Everything below, shapes and outcomes alike, is computed: a model predicts each complex and its own interface score stands in for binding, so nothing here has been measured.

The target is a transferase from Microbacteriaceae: MARIWEEVETDSGEVSRYRRHGNGRGFVAPGAMVDATAFLDERSYVEKGARVGARAFIGAGSWIESGATVGVGAFIGANVRVGADARIGAGARLGSHSRIGSDVTISPGMRVPSDERIASGSVVRHPHEHPTAA

The starting binder is a 72-residue minibinder: MSAWDKLSEEEQEERIEEELAKIRSELAAMRAAGASSRERYDKAFEMSSAFAKAQGKSSVQGELGERLYDDQ

Predicted complex (target, then binder):
């Protein structure tokens, strides 16, 4: 990818500046910190102040809001919203279309089913890693 | 203008399914050998990343990951 950054008009009409991430071409706002090994789908967004750890996977259409943290090796499915300042633990898996509220904490290794909604401010502690995962 | 983009959708799907089979076979062997969930995830991530790079199209990694990990 030759471009350093691209301008994107938001739903509110505001124009935001993003750069394309090398692995997957997802959008990364200024001030976001995304590990080079993380995969960001070309239609995913990582907002200012957000952090994405090594070998994390951000699926198509997903949005990592300002200040959120995606832990090392976490999997974020398609069309997921991760709210501002949420902390997604290492190795956690968020199913497609799930919605994580602001200031949520998801424990390492936890699985959140597809279409699930986690209310803002929740702390989800117990890892739900199932033995049948491939 | 990658070689991947010159393939038909049916050809792309065939290549994806072939690579998925290879990855799933490797993960099964690792599981039988006692590898942790983290170790298996990292291997699949590495294999899918390498395959996508070989195809010259990063979106291929997304296709593989979705099928490997997303429980739709």
């Amino acid at each position: 990818m030759a471009r350093i950054w691209e301008e994107v008009e938001t739903d509110s009409g505001e124009v935001s500046r993003y750069r394309r991430h090398g692995n997957g071409r997802g959008f990364v706002a200024p001030g976001a910190m995304v590990d080079a090994t993380a995969f960001l789908d070309e239609r995913s967004y990582v907002e200012k102040g957000a952090r994405v750890g090594a070998r994390a996977f951000i699926g198509a259409g997903s949005w990592i809001e300002s200040g959120a943290t995606v832990g090392v090796g976490a999997f974020i499915g398609a069309n997921v919203r991760v709210g501002a300042d949420a902390r997604i633990g290492a190795g956690a898996r968020l199913g497609s279309h799930s919605r994580i509220g602001s200031d949520v904490t998801i424990s390492p290794g936890m699985r959140v089913p597809s279409d699930e909604r986690i209310a803002s401010g929740s702390v989800v502690r117990h890892p739900h890693e199932h033995p049948t995962a491939a | 203008m990658s070689a991947w983009d010159k393939l038909s959708e049916e050809e792309q799907e065939e290549r994806i399914e072939e690579e998925l089979a290879k990855i799933r076979s490797e993960l099964a062997a690792m599981r039988a050998a006692g590898a942790s969930s983290r170790e298996r995830y990292d291997k699949a991530f590495e294999m899918s990343s390498a395959f996508a790079k070989a195809q010259g199209k990063s979106s291929v990694q997304g296709e593989l990951g979705e099928r490997l990990y997303d429980d739709q």

## Glu46 to Asp

The parent, meaning the best design so far, is the starting binder. This mutation shortens an acid on the binder's helix 2. Glu46 has no steady contact with the target.

The mutant is expected to be a much weaker binder, so the parent stays. The model finds no reliable placement for Asp46 against the target. Charge is unchanged and only length differs, so the contacts don't explain the size of the drop.

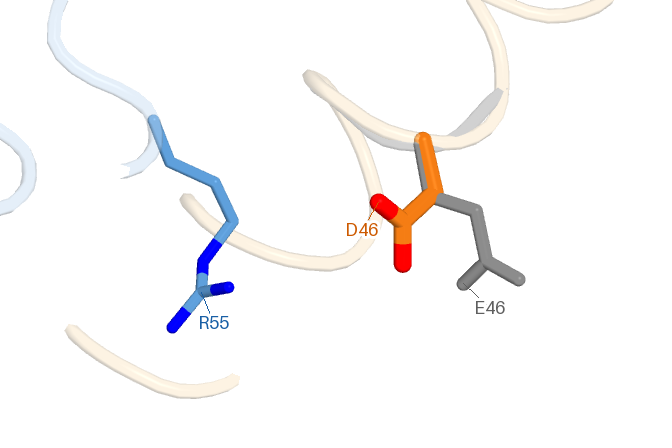
Binder mutation Glu46 to Asp, modelled on the parent's pose, with the old side chain gray, the new one orange and target residue Arg55 blue. Only one of the repeated predictions is pictured each time, with dashes for its possible hydrogen bonds; the text follows the consensus of the predictions, so the two can differ.

## Tyr69 to Ile

Tyr69 sits on the binder's helix 3, where its ring packs against the target's Phe75 and Arg93. The mutation swaps that ring for a smaller, branched aliphatic chain.

Predicted affinity is far lower, and the parent is kept. Ile69 still reaches Phe75 but not Arg93. Next door, the binder's Asp70 loses its packing on Phe75 and its hydrogen bonds to Ser96. A likely reason is that isoleucine cannot offer Phe75 the broad aromatic surface that tyrosine does.

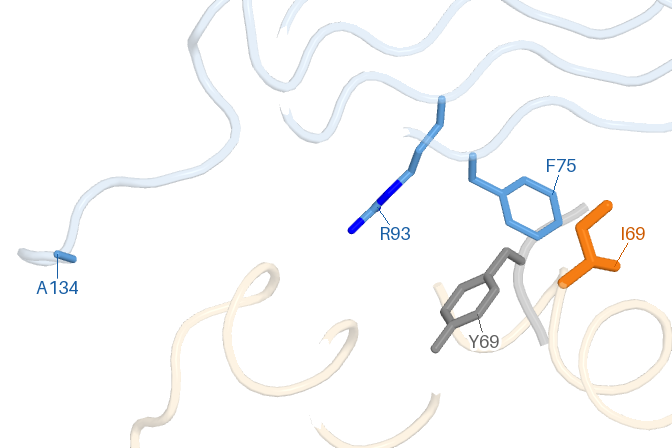
Binder mutation Tyr69 to Ile, with target residues Phe75, Arg93 and Ala134.

## Tyr41 to Trp

On helix 2, the side chain of Tyr41 hydrogen-bonds to the backbone of the target's Arg55 and packs on Gly73. Tryptophan keeps the aromatic character but is bulkier.

The calculation strongly disfavors the change, and the parent stands. Trp41 has no dependable position in the model, so there are no new contacts to read. The extra bulk may simply not fit here.

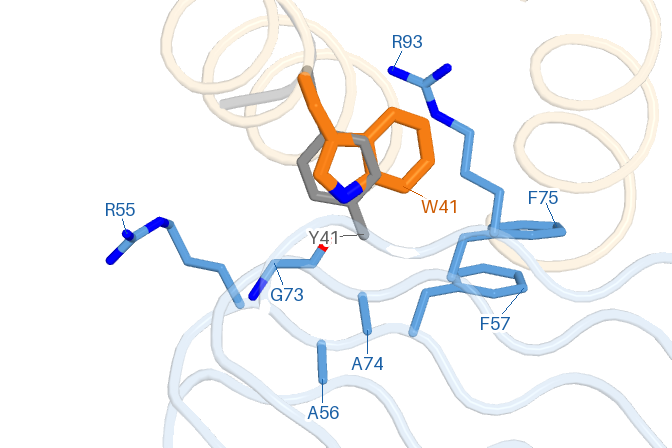
Binder mutation Tyr41 to Trp, with target residues Arg55, Ala56, Phe57, Gly73, Ala74, Phe75 and Arg93.

## Gln61 to Met, with Asp71 to Glu

This mutant carries two mutations. Gln61, on helix 3, packs on the target's Phe39. Asp71, in the loop at the binder's C-terminal end, uses its backbone to hydrogen-bond with Ser114.

Computed binding is about level with the parent, which is retained. Met61 still packs on Phe39. Glu71 keeps the backbone bond and adds a salt bridge to the target's Arg111, while the binder's Phe45 no longer packs on Thr37. Perhaps the gain and the loss offset each other, but the pair can't be separated here.

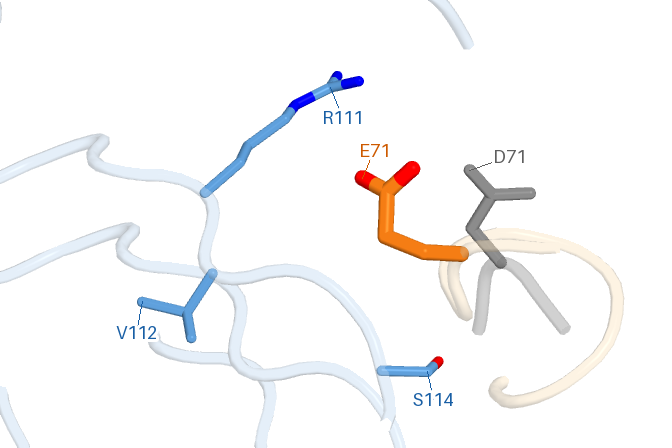
Binder mutation Asp71 to Glu, with target residues Arg111, Val112 and Ser114.

## Phe45 to Ala

Phe45, on helix 2, packs against four target residues: Thr37, Ala38, Phe39 and Arg55. The mutation cuts its ring back to a single methyl group.

This is expected to hurt badly, and the parent remains. The model can't place Ala45 with any confidence. The inference is straightforward: alanine is too small to fill the space a phenylalanine ring covers.

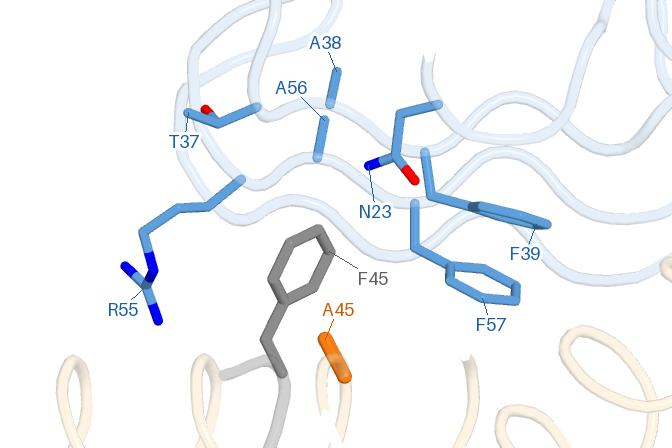
Binder mutation Phe45 to Ala, with target residues Asn23, Thr37, Ala38, Phe39, Arg55, Ala56 and Phe57.

## Asp42 to Glu

Asp42, one residue along from Tyr41, packs on the target's Arg55 and forms a salt bridge with it. Glutamate has the same charge on a longer side chain.

Computed binding goes down sharply; the parent is unchanged. Glu42 keeps the salt bridge but loses the packing on Arg55, and the binder's Asp70 stops packing on Phe75. The longer acid probably suits this spot less well, even though its charge is right.

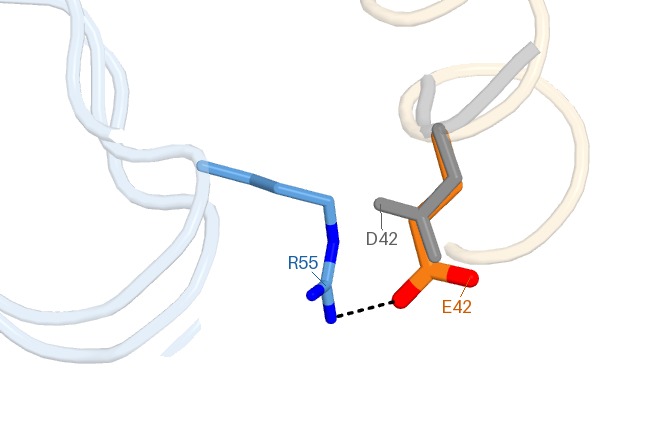
Binder mutation Asp42 to Glu, with target residue Arg55.

## Leu27 to Ile, with Leu68 to Ile

These two mutations fall on helix 1 and helix 3. Neither leucine has a steady contact with the target.

The double mutant is predicted to be a weaker binder, by a clear but not drastic margin, and is set aside. The isoleucines touch nothing steadily either. Elsewhere, Asp70 loses its bond to the backbone of Ser96, and Asp71 its backbone bond to Ser114. Since leucine and isoleucine match in size and greasiness, any effect is probably indirect, and it can't be assigned to either mutation.

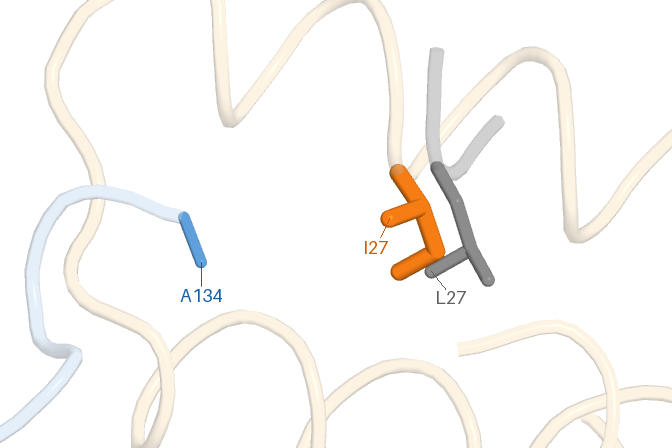
Binder mutation Leu27 to Ile, with target residue Ala134.

## Tyr41 to Phe, with Asp42 to Lys

Two neighbors on helix 2 change together. Tyr41 bonds to the backbone of Arg55 and packs on Gly73; Asp42 packs on Arg55 and pairs with its charge.

Predicted affinity falls a long way, and the parent holds. Neither new side chain gets a trustworthy position. Lysine beside Arg55 would set positive against positive, a plausible part of the trouble, though this mutant alone can't divide the blame.

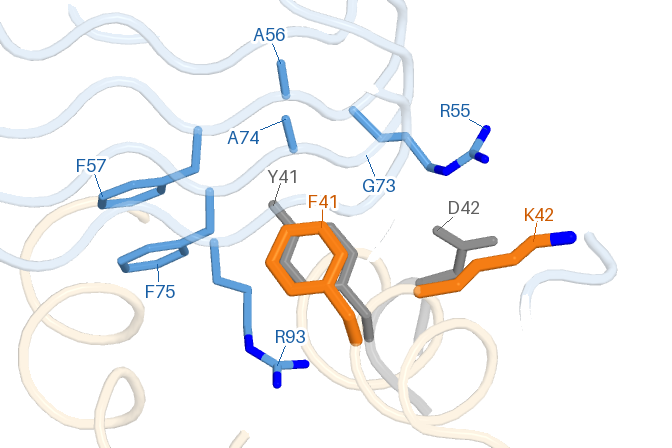
Binder mutations Tyr41 to Phe and Asp42 to Lys, with target residues Arg55, Ala56, Phe57, Gly73, Ala74, Phe75 and Arg93.

## Gln61 to Leu

Gln61 returns, this time alone. In the parent it packs on the target's Phe39, and the mutation gives it a greasy, branched side chain.

The calculation rates this mutant far below the parent, which carries on. Leu61 has no settled place in the model. A greasy residue next to a phenylalanine looks reasonable on paper, so the contacts leave this result unexplained.

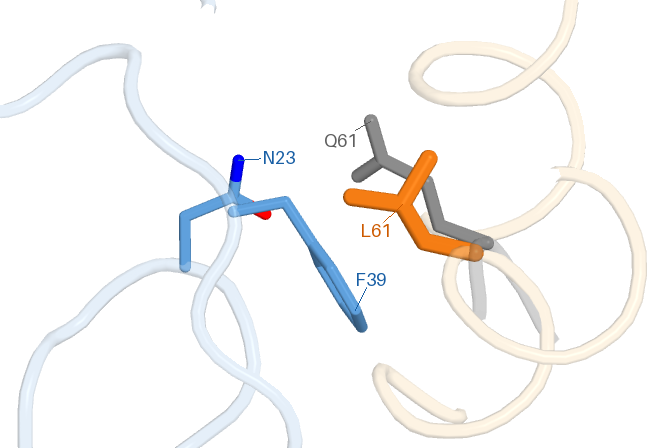
Binder mutation Gln61 to Leu, modelled on the parent's pose, with target residues Asn23 and Phe39.

## Tyr41 to Glu, with Tyr69 to Trp

Both of the binder's interface tyrosines change. Tyr41 bonds to the backbone of Arg55 and packs on Gly73; Tyr69 packs on Phe75 and Arg93.

The pair is expected to be a much weaker binder, and the parent stays in place. The model commits to no position for either residue. Glutamate gives up an aromatic ring for a charge, and tryptophan adds bulk; either could be at fault.

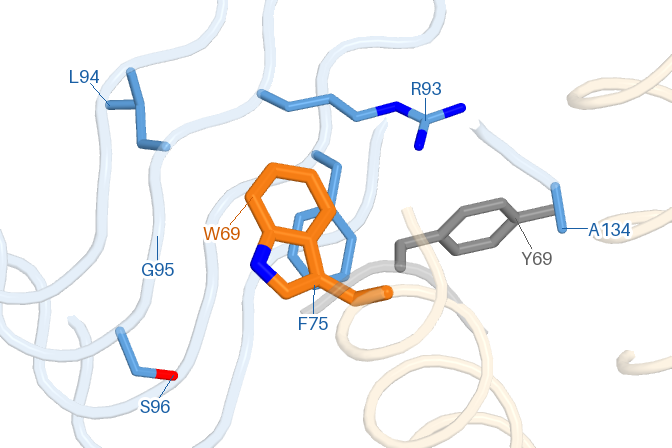
Binder mutation Tyr69 to Trp, modelled on the parent's pose, with target residues Phe75, Arg93, Leu94, Gly95, Ser96 and Ala134.

## Gln72 to Ser

Gln72 is the binder's last residue. It makes only slight contact with the target's Ser96 and Ser114, and serine is a smaller polar replacement.

Predicted affinity is essentially unchanged, so the parent is kept. Ser72 lightly touches Arg111 instead, and Asp71 loses its backbone bond to Ser114. A residue with so little contact probably has little to lose.

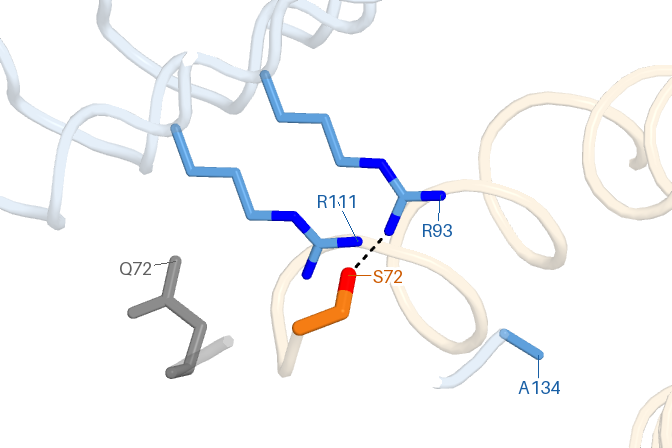
Binder mutation Gln72 to Ser, with the old binder laid onto the new pose and target residues Arg93, Arg111 and Ala134.

## Arg31 to Lys, with Tyr41 to Arg

Arg31, on helix 1, hydrogen-bonds through its side chain to the backbone of the target's Ala133. Tyr41 makes its usual contacts with Arg55 and Gly73.

Together these are expected to hurt severely, and the parent survives. Neither Lys31 nor Arg41 is placed reliably. Arginine at 41 replaces a ring with a positive charge near the target's own Arg55, which may well be unwelcome, but the share due to Lys31 is unknown.

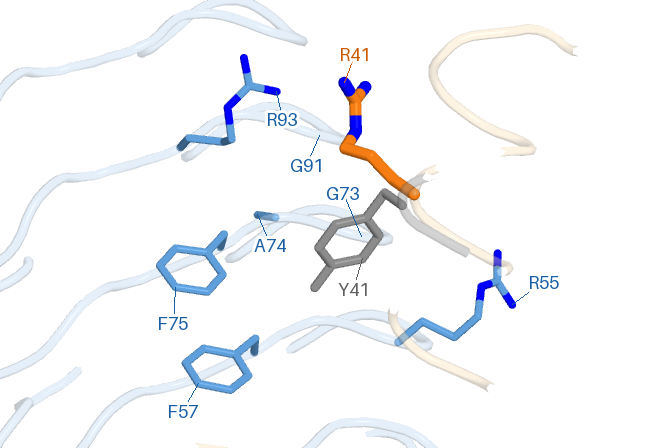
Binder mutation Tyr41 to Arg, with target residues Arg55, Phe57, Gly73, Ala74, Phe75, Gly91 and Arg93.

## Arg38 to Gln

Arg38 lies near the start of helix 2, where it only grazes the target's Val72, Ala90 and Gly91. Glutamine is shorter and carries no charge.

The calculation favors this one: computed binding goes up, and the mutant becomes the new parent. Gln38 lightly touches Gly73 and Gly91, and Asp71 loses its backbone bond to Ser114. The contacts don't account for the gain. One possibility is that shedding a positive charge helps near a target surface that has arginines of its own.

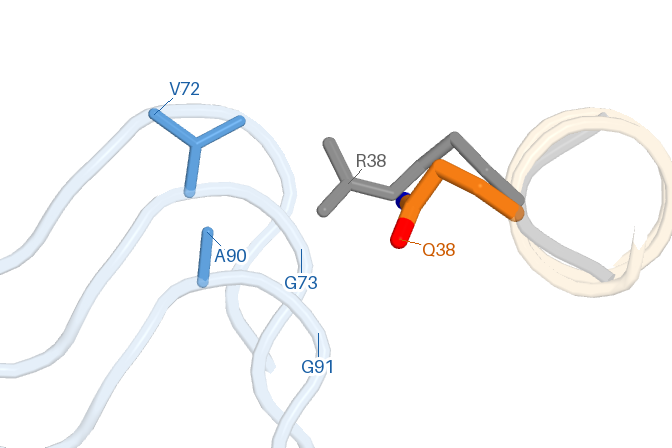
Binder mutation Arg38 to Gln, with target residues Val72, Gly73, Ala90 and Gly91.

## Tyr41 to Val

With Gln38 now in the parent, Tyr41 still bonds to the backbone of Arg55 and packs on Gly73. Valine is small, greasy and not aromatic.

Predicted affinity is much lower, and the Gln38 parent stands. Val41 just brushes Gly73, and the whole binder shifts on the target. Gln72 gains a backbone hydrogen bond to Arg111, evidently not enough to compensate. Valine likely lacks both the size and the polar group this position uses.

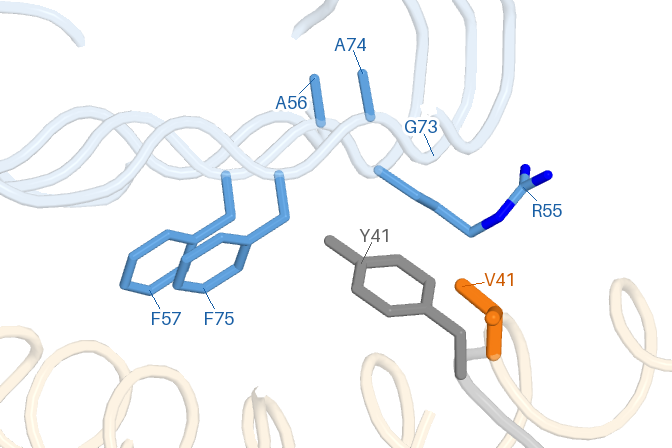
Binder mutation Tyr41 to Val, with target residues Arg55, Ala56, Phe57, Gly73, Ala74 and Phe75.

## Gln61 to Met

This mutation appeared earlier with a partner; here it stands alone in the Gln38 parent. Gln61 packs on Phe39.

The model sees no real difference, and the parent is retained. Met61 packs on the same phenylalanine. The two side chains are similar in length, which may be why one substitutes for the other so easily.

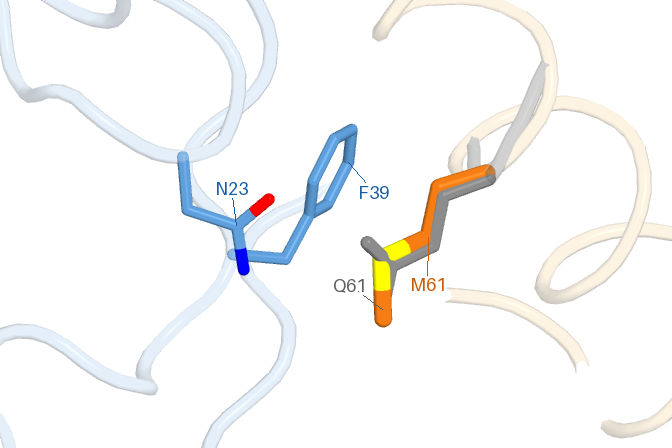
Binder mutation Gln61 to Met, with target residues Asn23 and Phe39.

## Tyr41 to Phe

This mutation, too, is now tested by itself. It removes only the hydroxyl of Tyr41, whose side chain bonds to the backbone of Arg55 while packing on Gly73.

The mutant is expected to be a weaker binder, plainly though not drastically, and the parent stays. Phe41 packs on Gly73 and also on Phe75, but the hydrogen bond is gone. The ring alone seems insufficient; the hydroxyl appears to matter.

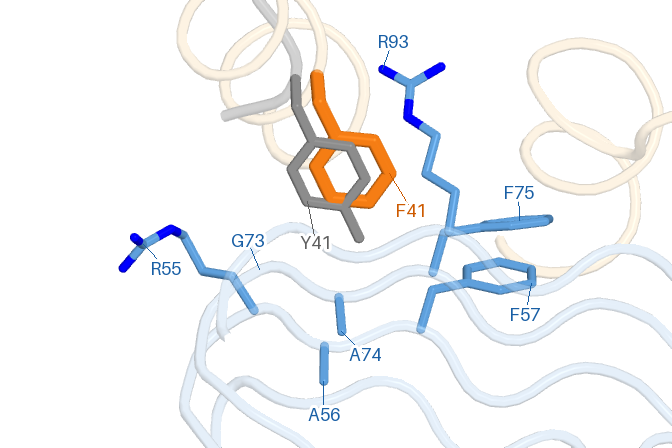
Binder mutation Tyr41 to Phe, with target residues Arg55, Ala56, Phe57, Gly73, Ala74, Phe75 and Arg93.

## Glu46 to Asp, with Tyr69 to Phe

Glu46 again has no steady contact with the target, and Tyr69 packs on Phe75 and Arg93. The first mutation shortens an acid; the second removes a hydroxyl but leaves the ring.

Computed binding is higher, and this double mutant becomes the parent. Asp46 now forms a salt bridge with Arg55, while Asp42 gives up its own. Phe69 keeps Phe75 and drops Arg93. The new charge pairing and the retained ring are both plausible contributors. Asp46 fared badly alone in the starting binder, so its effect seems to depend on its surroundings.

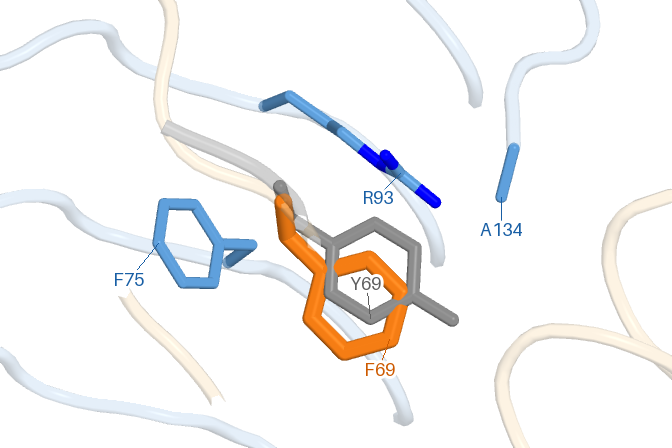
Binder mutation Tyr69 to Phe, with target residues Phe75, Arg93 and Ala134.

## Gln61 to Leu, in the new parent

Leucine gets a second test at 61, now alongside Gln38, Asp46 and Phe69. Gln61 still packs on Phe39.

This time the prediction is roughly a tie, and the parent is kept. Leu61 packs on Phe39 and Phe57, and the binder's Ser58 gains packing on Asn23 and a side-chain hydrogen bond to the backbone of Gly24. These additions bring no predicted benefit, and the contacts don't say why.

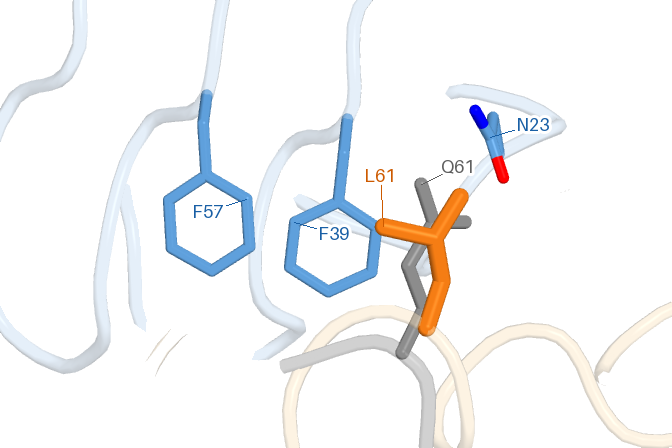
Binder mutation Gln61 to Leu, with target residues Asn23, Phe39 and Phe57.

## Phe45 to Leu, with Glu66 to Gln

Phe45 packs on Thr37, Ala38, Phe39 and Arg55. Glu66, on helix 3, makes light contact with Phe57, Ala60, Phe75 and Ala78.

The pair is strongly disfavored, and the parent remains. Leu45 packs only on Arg55, and Gln66 still makes only light contacts. Asp42 regains its salt bridge with Arg55 and adds a backbone hydrogen bond to it, without rescuing the prediction. Losing the aromatic ring at 45 is the likelier cause, though the two mutations were not separated.

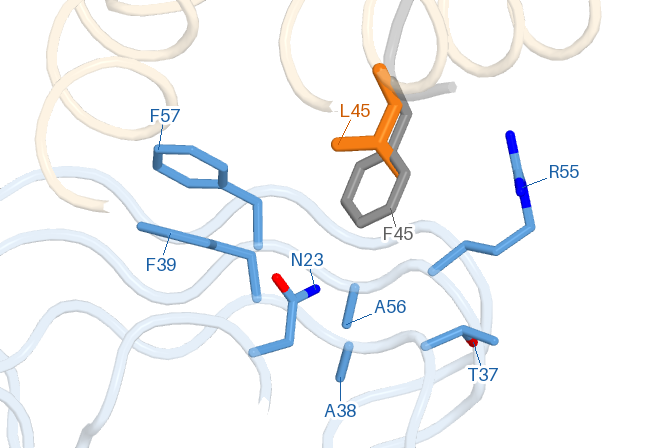
Binder mutation Phe45 to Leu, with target residues Asn23, Thr37, Ala38, Phe39, Arg55, Ala56 and Phe57.

## The final design

The best design carries Arg38 to Gln, Glu46 to Asp and Tyr69 to Phe. It is predicted to be a far stronger binder than the starting one.

Final binder sequence: MSAWDKLSEEEQEERIEEELAKIRSELAAMRAAGASSQERYDKAFDMSSAFAKAQGKSSVQGELGERLFDDQ

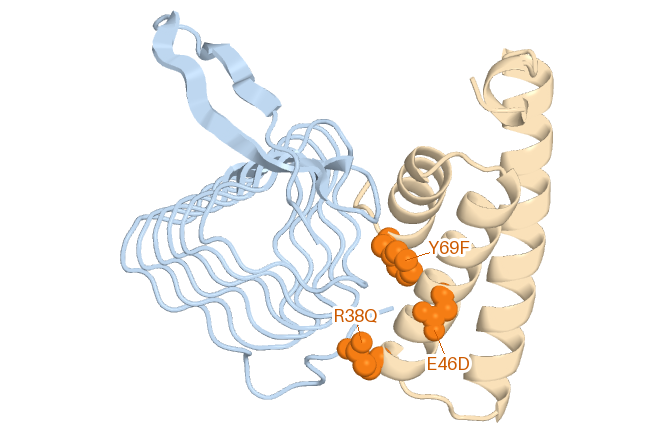
The whole final complex, with the target pale blue, the binder pale orange and the side chains that differ from the start shown as orange spheres.

## What this target wants from a binder

The predictions favor a binder whose helix 2 carries most of the interface. Position 41 wants tyrosine, with both its ring and its hydroxyl: phenylalanine alone is predicted to be worse, and tryptophan and valine much worse. Glutamate and arginine also fared badly there, though only with partners. Position 45 wants the full ring of phenylalanine over Thr37, Ala38, Phe39 and Arg55; alanine fails in the model, and so does leucine, tested alongside another change.

Around the target's Arg55, the binder should offer short acids. Aspartate is favored over glutamate at 42, and lysine there did poorly in company. Aspartate at 46 is favored only in the later background, together with Phe69. Glutamine beats arginine at 38, a hint that extra positive charge is best avoided there.

On helix 3, position 69 should present a ring of moderate size to Phe75. Phenylalanine did well beside Asp46, isoleucine is much worse, and tryptophan failed in a pair. Position 61 is more forgiving: glutamine and methionine look interchangeable over Phe39, while leucine depends on the background. The C-terminal end tolerates small changes, so the predictions give little reason to spend effort there before the aromatic and acidic positions are secure.